The target is acyl-coenzyme A thioesterase THEM4 from a Dehalococcoidia bacterium.

Target sequence: MGSEIQPGYRMCFVCGWENPIGLNVTFYSEDGRVRARFTPDERHQGFPGLVHGGILFALLDEVISRAAYLMGDWVLTGRVEVRYVRPARIGEPLDLEGWVERTAGRGYLLAGRLTNPGGETVVEGRGVYVKLPAEFRRRLSARPGALGRPDRPGPAGG

Starting binder sequence: FKGFKTPSEFLRYMLRKAQETSSKAIAERIIDELIYFNIDYGHLFDDEARRLFWQAIDRAKAVADQ

Co-folded model of the target and the binder:
């Protein structure tokens, strides 16, 4: 089964391809998991040379929540337990991975992690994520351009 | 809270149920109930309830994944 780009929202802080202060991450469905890659730069640092923990959480929460999309759902964060295992360095690519641990009628137990180039875990988490209410889904569908895909022509990132 | 006075009391009951069962089906139902409880009442959890919640999840998953 091949890799498929997940859709996103134009101005999302993590996935938004038009957000000038965003992380501009593209997410893929691959082999029953969500995957992405992000290389932090100096704009993402906390202590000099190290990635701010809030940036790590934004990446983690996004990849975890997107695991619900493998099942056809969008979700809101409910309760997330996070473990920061080791620091992440500016300039070193991070691999993001998310997956479904449990499907329930009103929500999901989802999990994920970020790993460094050596394959070591930087941060990991799990949580309860709530399916979007039908009313909210209808409002999103009514907004032009709210859901889209970052597959427009342009320079390939380096 | 499901007939209990606090979220922690309900979660202690659910943890006990997870500890007492060897049935995958019962353990899976416990996990579903915990998910629903967090959706409905998670905003009311104090530190003890949060800890009990994850303990119950972990115990039930250990049974369900056997």
């Amino acid at each position: 089964m091949g890799s498929e780009i997940q859709p996103g929202y134009r101005m999302c802080f993590v996935c938004g391809w038009e957000n000038p202060i965003g992380l501009n991450v593209t997410f893929y469905s691959e082999d029953g998991r969500v995957r992405a890659r992000f290389t932090p730069d100096e704009r993402h640092q906390g202590f000099p040379g190290l990635v701010h923990g809030g940036i790590l959480f934004a990446l983690l929460d996004e990849v975890i929540s997107r695991a619900a999309y493998l099942m056809g759902d969008w979700v809101l964060t409910g309760r997330v337990e996070v473990r920061y295992v080791r620091p992440a360095r500016i300039g070193e690519p991070l691999d993001l991975e998310g997956w479904v641990e449990r499907t329930a009628g009103r929500g999901y137990l989802l999990a994920g992690r970020l790993t460094n180039p050596g394959g070591e875990t930087v941060v990991e988490g799990r949580g309860v994520y709530v399916k979007l209410p039908a009313e909210f889904r209808r409002r999103l569908s009514a907004r032009p351009g709210a859901l889209g895909r970052p597959d427009r022509p342009g320079p390939a990132g380096g | 809270f499901k007939g209990f006075k606090t979220p922690s009391e309900f979660l202690r009951y659910m943890l006990r149920k997870a500890q007492e069962t060897s049935s995958k089906a019962i353990a899976e139902r416990i996990i579903d109930e915990l998910i629903y409880f967090n959706i409905d009442y998670g905003h009311l959890f104090d530190d003890e309830a949060r800890r009990l919640f994850w303990q119950a999840i972990d115990r039930a998953k250990a049974v369900a994944d056997q």

All structures and binding outcomes here come from computation, and none has been measured.

What happens when the starting binder takes E28Y in helix 2 and F53Y in helix 3?

Result: The pair is expected to hurt. Y28 still rests against the target's R102 but lacks the glutamate's salt bridge and backbone hydrogen bond. F53 lies against target R79 and V128, whereas the more polar Y53 only grazes V128. Either loss could be responsible.

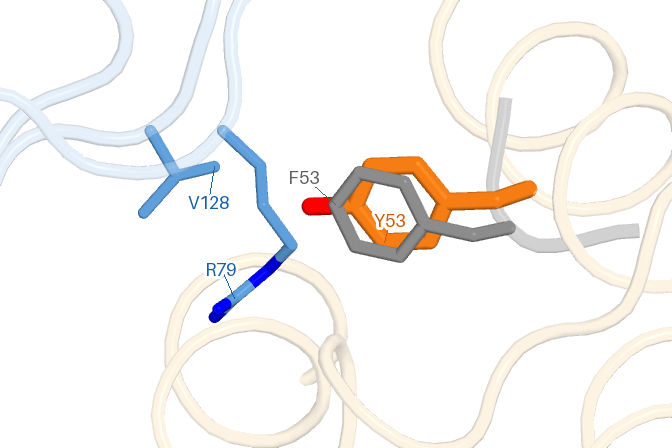
F53Y near target R79 and V128, with the old side chain gray, the new one orange and target residues blue. Dashes in these pictures mark polar contacts in a single prediction; some don't hold up in repeat predictions, and the text doesn't count them.

How does K61I, in the binder's helix 3, fare?

Result: It is predicted to be tolerated, ranking about the same. A salt bridge to target E101 gives way to packing against R102, perhaps an even trade. The starting design remains the current lead.

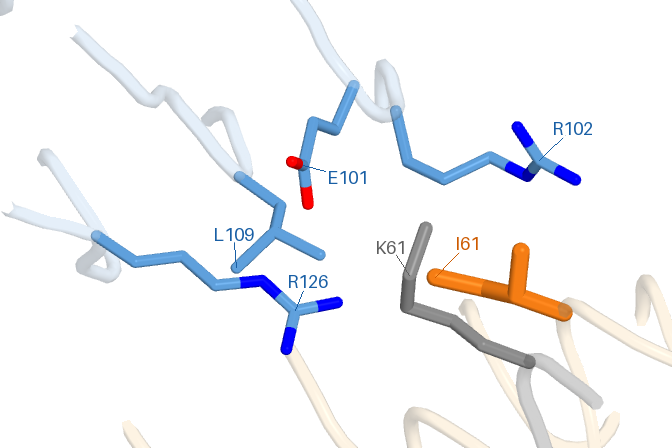
K61I with target E101, R102, L109 and R126.

What does I31F do in helix 2?

Result: This mutant ranks worse. The ring keeps the isoleucine's contact with target R102 and also reaches L109, so the contacts do not explain the decline.

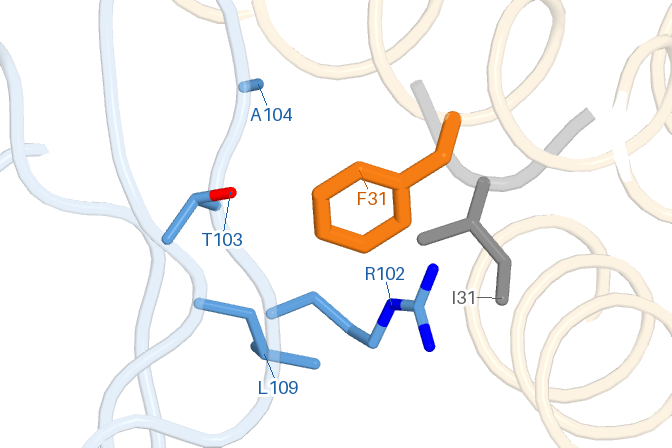
I31F with target R102, T103, A104 and L109.

What about I35L, one turn further along?

Result: The predicted effect is strongly negative, and the binder has no reliable placement. I35 sits against target R102 and A104. Leucine is similarly hydrophobic but branches farther from the backbone, which suggests that shape matters here.

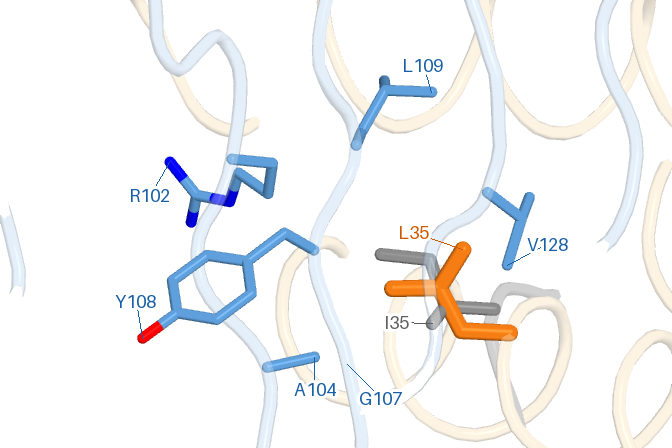
I35L with target R102, A104, G107, Y108, L109 and V128.

How do E28D and W54K fare together?

Result: They are predicted to be severely damaging, leaving no dependable model of the complex. In the current lead, W54 spreads from helix 3 across target R79, E81, L109, R126 and G127. Lysine lacks that broad ring and brings positive charge near arginines, while the shorter D28 may struggle to reach target R102. Their effects cannot be separated.

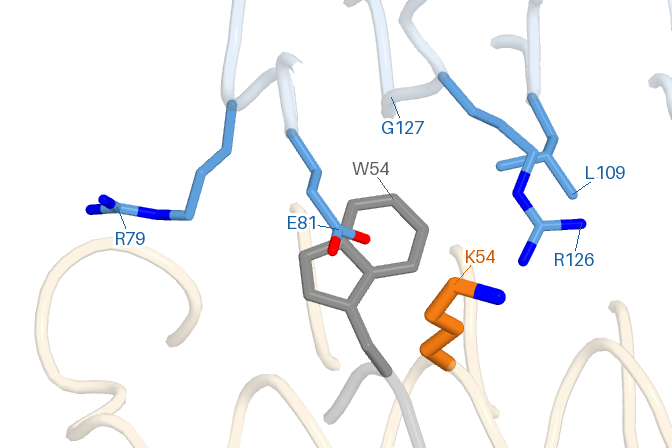
W54K with target R79, E81, L109, R126 and G127.

What comes of D32E in helix 2?

Result: The swap is expected to help, and this mutant becomes the current lead. D32's salt bridge to target R102 disappears, and E32 merely brushes A104 and G105. The binder's I39 gains contact with target V128, but that also occurs in unimproved mutants, so the cause is unclear.

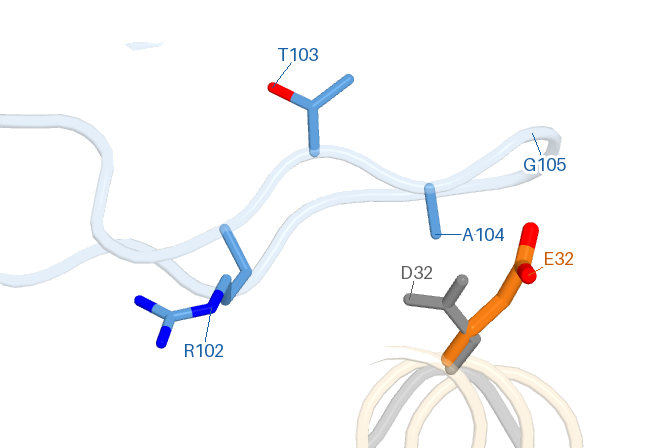
D32E with target R102, T103, A104 and G105.

What if K61I is combined with I30L in helix 2?

Result: The combination ranks worse than the current lead. Neither residue at position 30 touches the target steadily, and I61 again exchanges target E101 for R102. The binder's N38 loses its hold on target R79, but it does so with K61I alone too, leaving the decline unexplained.

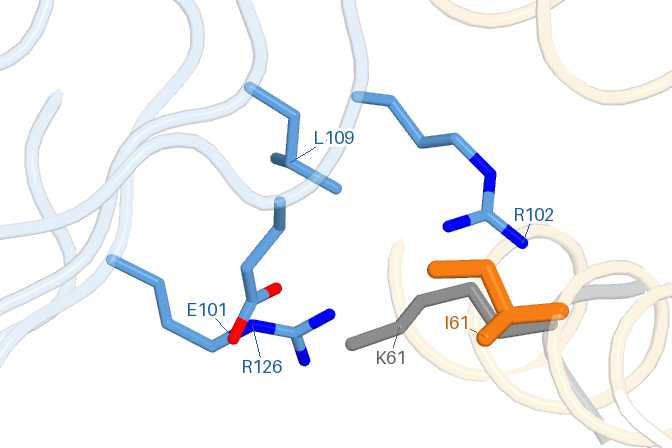
K61I with target E101, R102, L109 and R126.

And if K61I is paired with N38D in helix 2?

Result: The predicted effect is positive, and both swaps enter the current lead. D38 turns a hydrogen bond with target R79 into a salt bridge while staying against V128. I61 gives up the bridge to target E101, packs against R102 and removes a positive charge near R126. Both changes plausibly suit this arginine-rich surface.

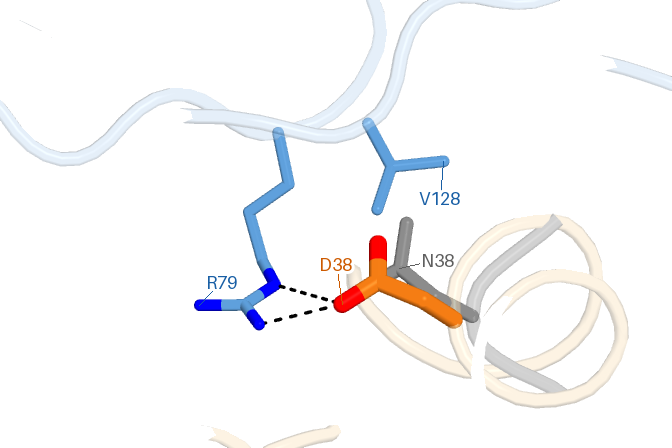
N38D with target R79 and V128.

What follows from E32A and Y36D, both in helix 2?

Result: Together they are predicted to be advantageous, and both are carried forward. The small A32 settles against target A104, which E32 only skims. Y36 lies along the target's G105–R106 loop, hydrogen bonding to the backbone of G105. D36 instead grips R106 through a salt bridge and hydrogen bonds involving both backbones. Closer fit and charge pairing may each contribute.

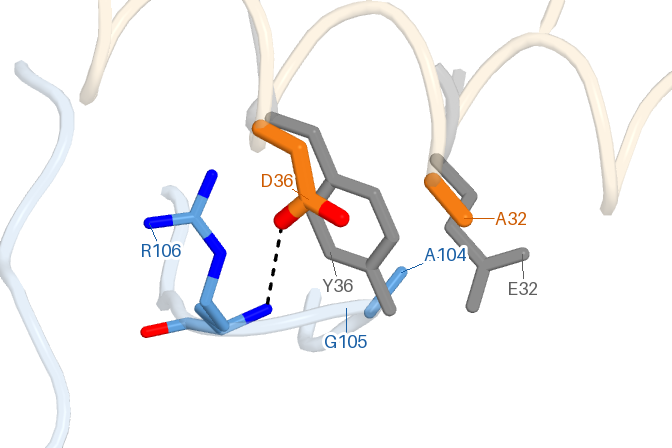
Y36D and E32A with target A104, G105 and R106.

How does helix 3 respond to W54N with D65W?

Result: This mutant ranks far worse, with no trustworthy binding arrangement. Asparagine cannot match the area W54 covers across target E81, L109, R126 and G127, and tryptophan cannot form D65's salt bridge to target R102. Either change could unseat the helix.

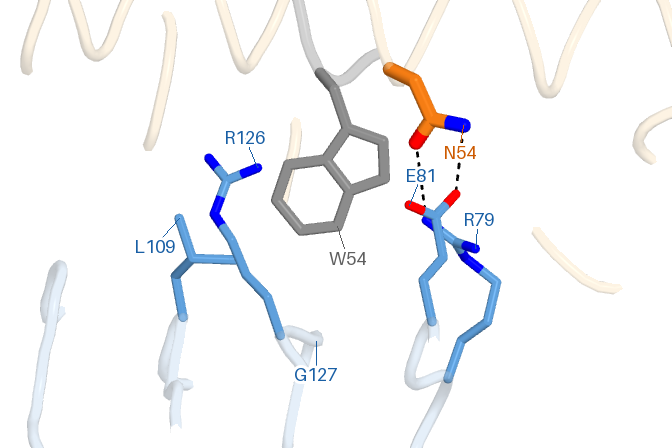
W54N with target R79, E81, L109, R126 and G127.

What is the effect of D38E with I57V in helix 3?

Result: These swaps are expected to hurt badly. E38 still touches target V128 but loses the salt bridge to R79, hinting that the acid's length matters. V57, like I57, makes only glancing contact with target L109 and R126, though its smaller size could also play a part.

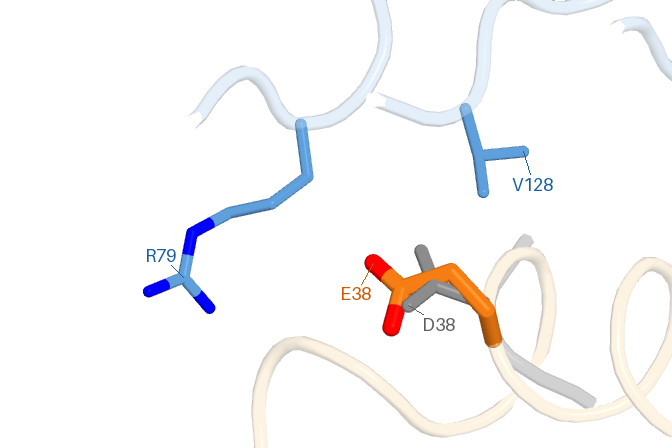
D38E with target R79 and V128.

What about F53Y alongside I57K?

Result: The predicted effect is sharply negative. Y53 again loosens the phenylalanine's contact with target V128, and K57 replaces a hydrophobic side chain with a positive charge near R126. The binder's W54 also slips off target L109. Repulsion and poorer packing are both plausible causes.

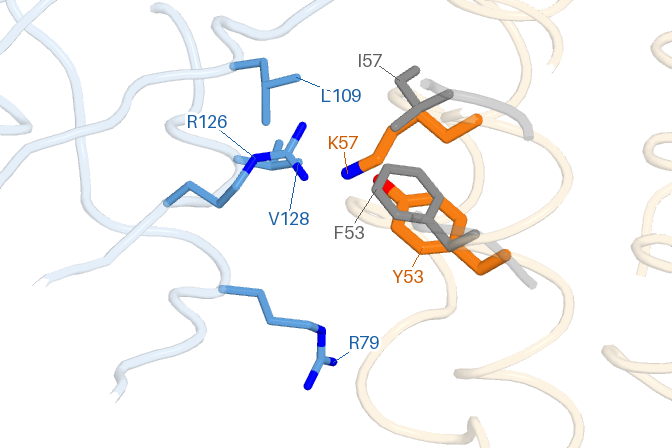
I57K and F53Y with target R79, L109, R126 and V128.

How does A32F fare with R50Y in helix 3?

Result: The pair is predicted to be damaging. F32 extends the alanine's contact from target A104 to G105. Y50 meets target R79 and hydrogen bonds to E81, but forfeits R50's salt bridge there, and the binder's W54 loses its own hydrogen bond to E81. The added packing apparently fails to compensate.

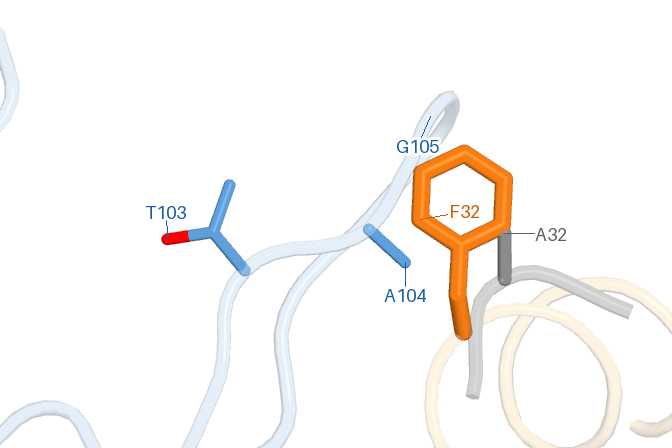
A32F with target T103, A104 and G105.

What happens when D38N alone restores the original asparagine?

Result: The mutant ranks worse. N38 keeps contact with target V128, but the salt bridge to R79 is gone, as is the binder's F45 contact with that arginine. This single swap isolates a preference for aspartate, probably for its charge.

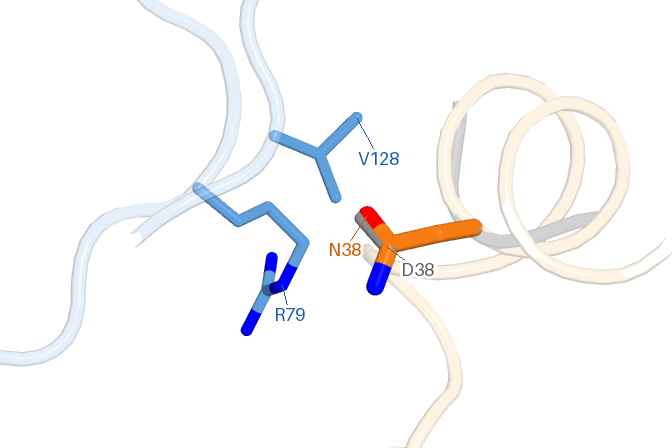
D38N with target R79 and V128.

What do F45Q, in the loop between helices 2 and 3, and A64Y, in helix 3, bring?

Result: They are expected to hurt considerably. Q45 hydrogen bonds to target R79 in place of the phenylalanine's packing. Y64 leans on target R102, which A64 scarcely reaches, while the binder's I61 loses that contact. The new interactions may be poor substitutes for the old.

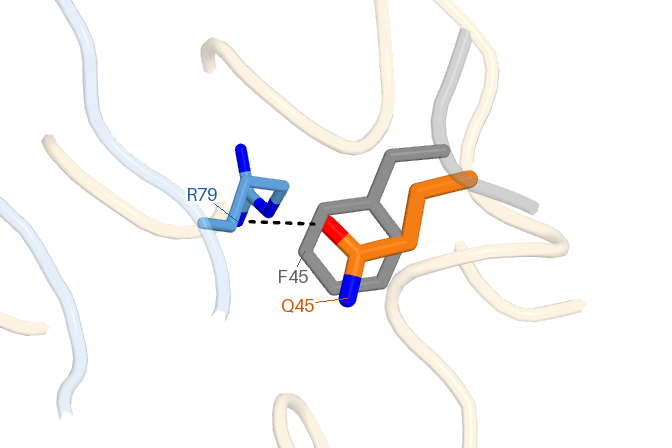
F45Q with target R79.

How do D36E and G42S fare in helix 2?

Result: The predicted effect is heavily negative, and no convincing placement emerges. A longer acid could disrupt D36's close bonding with target R106, while serine adds a side chain where G42 just skirts target R79. Neither can be singled out.

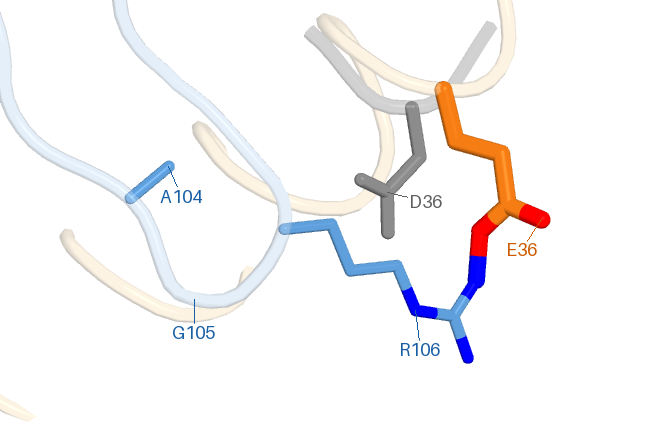
D36E with target A104, G105 and R106.

The best design overall carries D32A, Y36D, N38D and K61I, and ranks far better than the start, with a confidently predicted interface.

Final binder sequence: FKGFKTPSEFLRYMLRKAQETSSKAIAERIIAELIDFDIDYGHLFDDEARRLFWQAIDRAIAVADQ

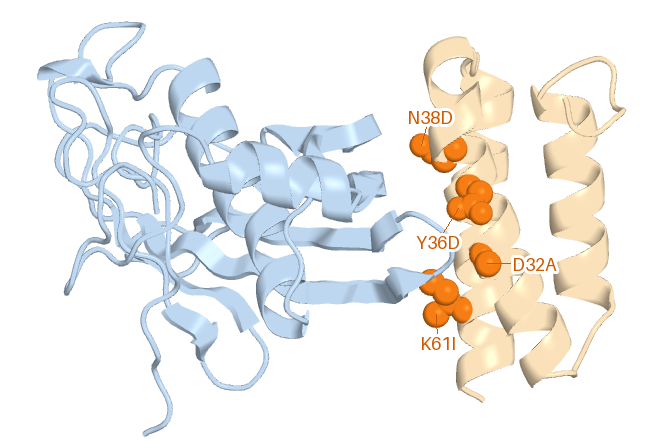
The final complex, with the target pale blue, the binder pale orange and side chains that differ from the start as orange spheres.

Against this target, the predictions favor acids placed to meet its arginines. Binder D38 pairs with target R79, D36 and D40 with R106, E28 and D65 with R102, and D58 with R126. The preference for aspartate over asparagine at position 38 has the most direct support. Binder R50 supplies the opposite charge for target E81.

Among these charges, the predictions favor well-fitted hydrophobic side chains. Binder W54 spans the target's strands, F53 and I39 cover V128, F45 lies against R79, I31 and I61 meet R102, and I35 and the small A32 sit against A104.

The clearest swaps to avoid are leucine at binder position 35, phenylalanine at 31 and asparagine at 38. Evidence from paired swaps also argues, less firmly, against replacing W54, F45 or R50, lengthening the acids at 36 and 38, putting tyrosine at 53, or adding positive charge near the target's R126.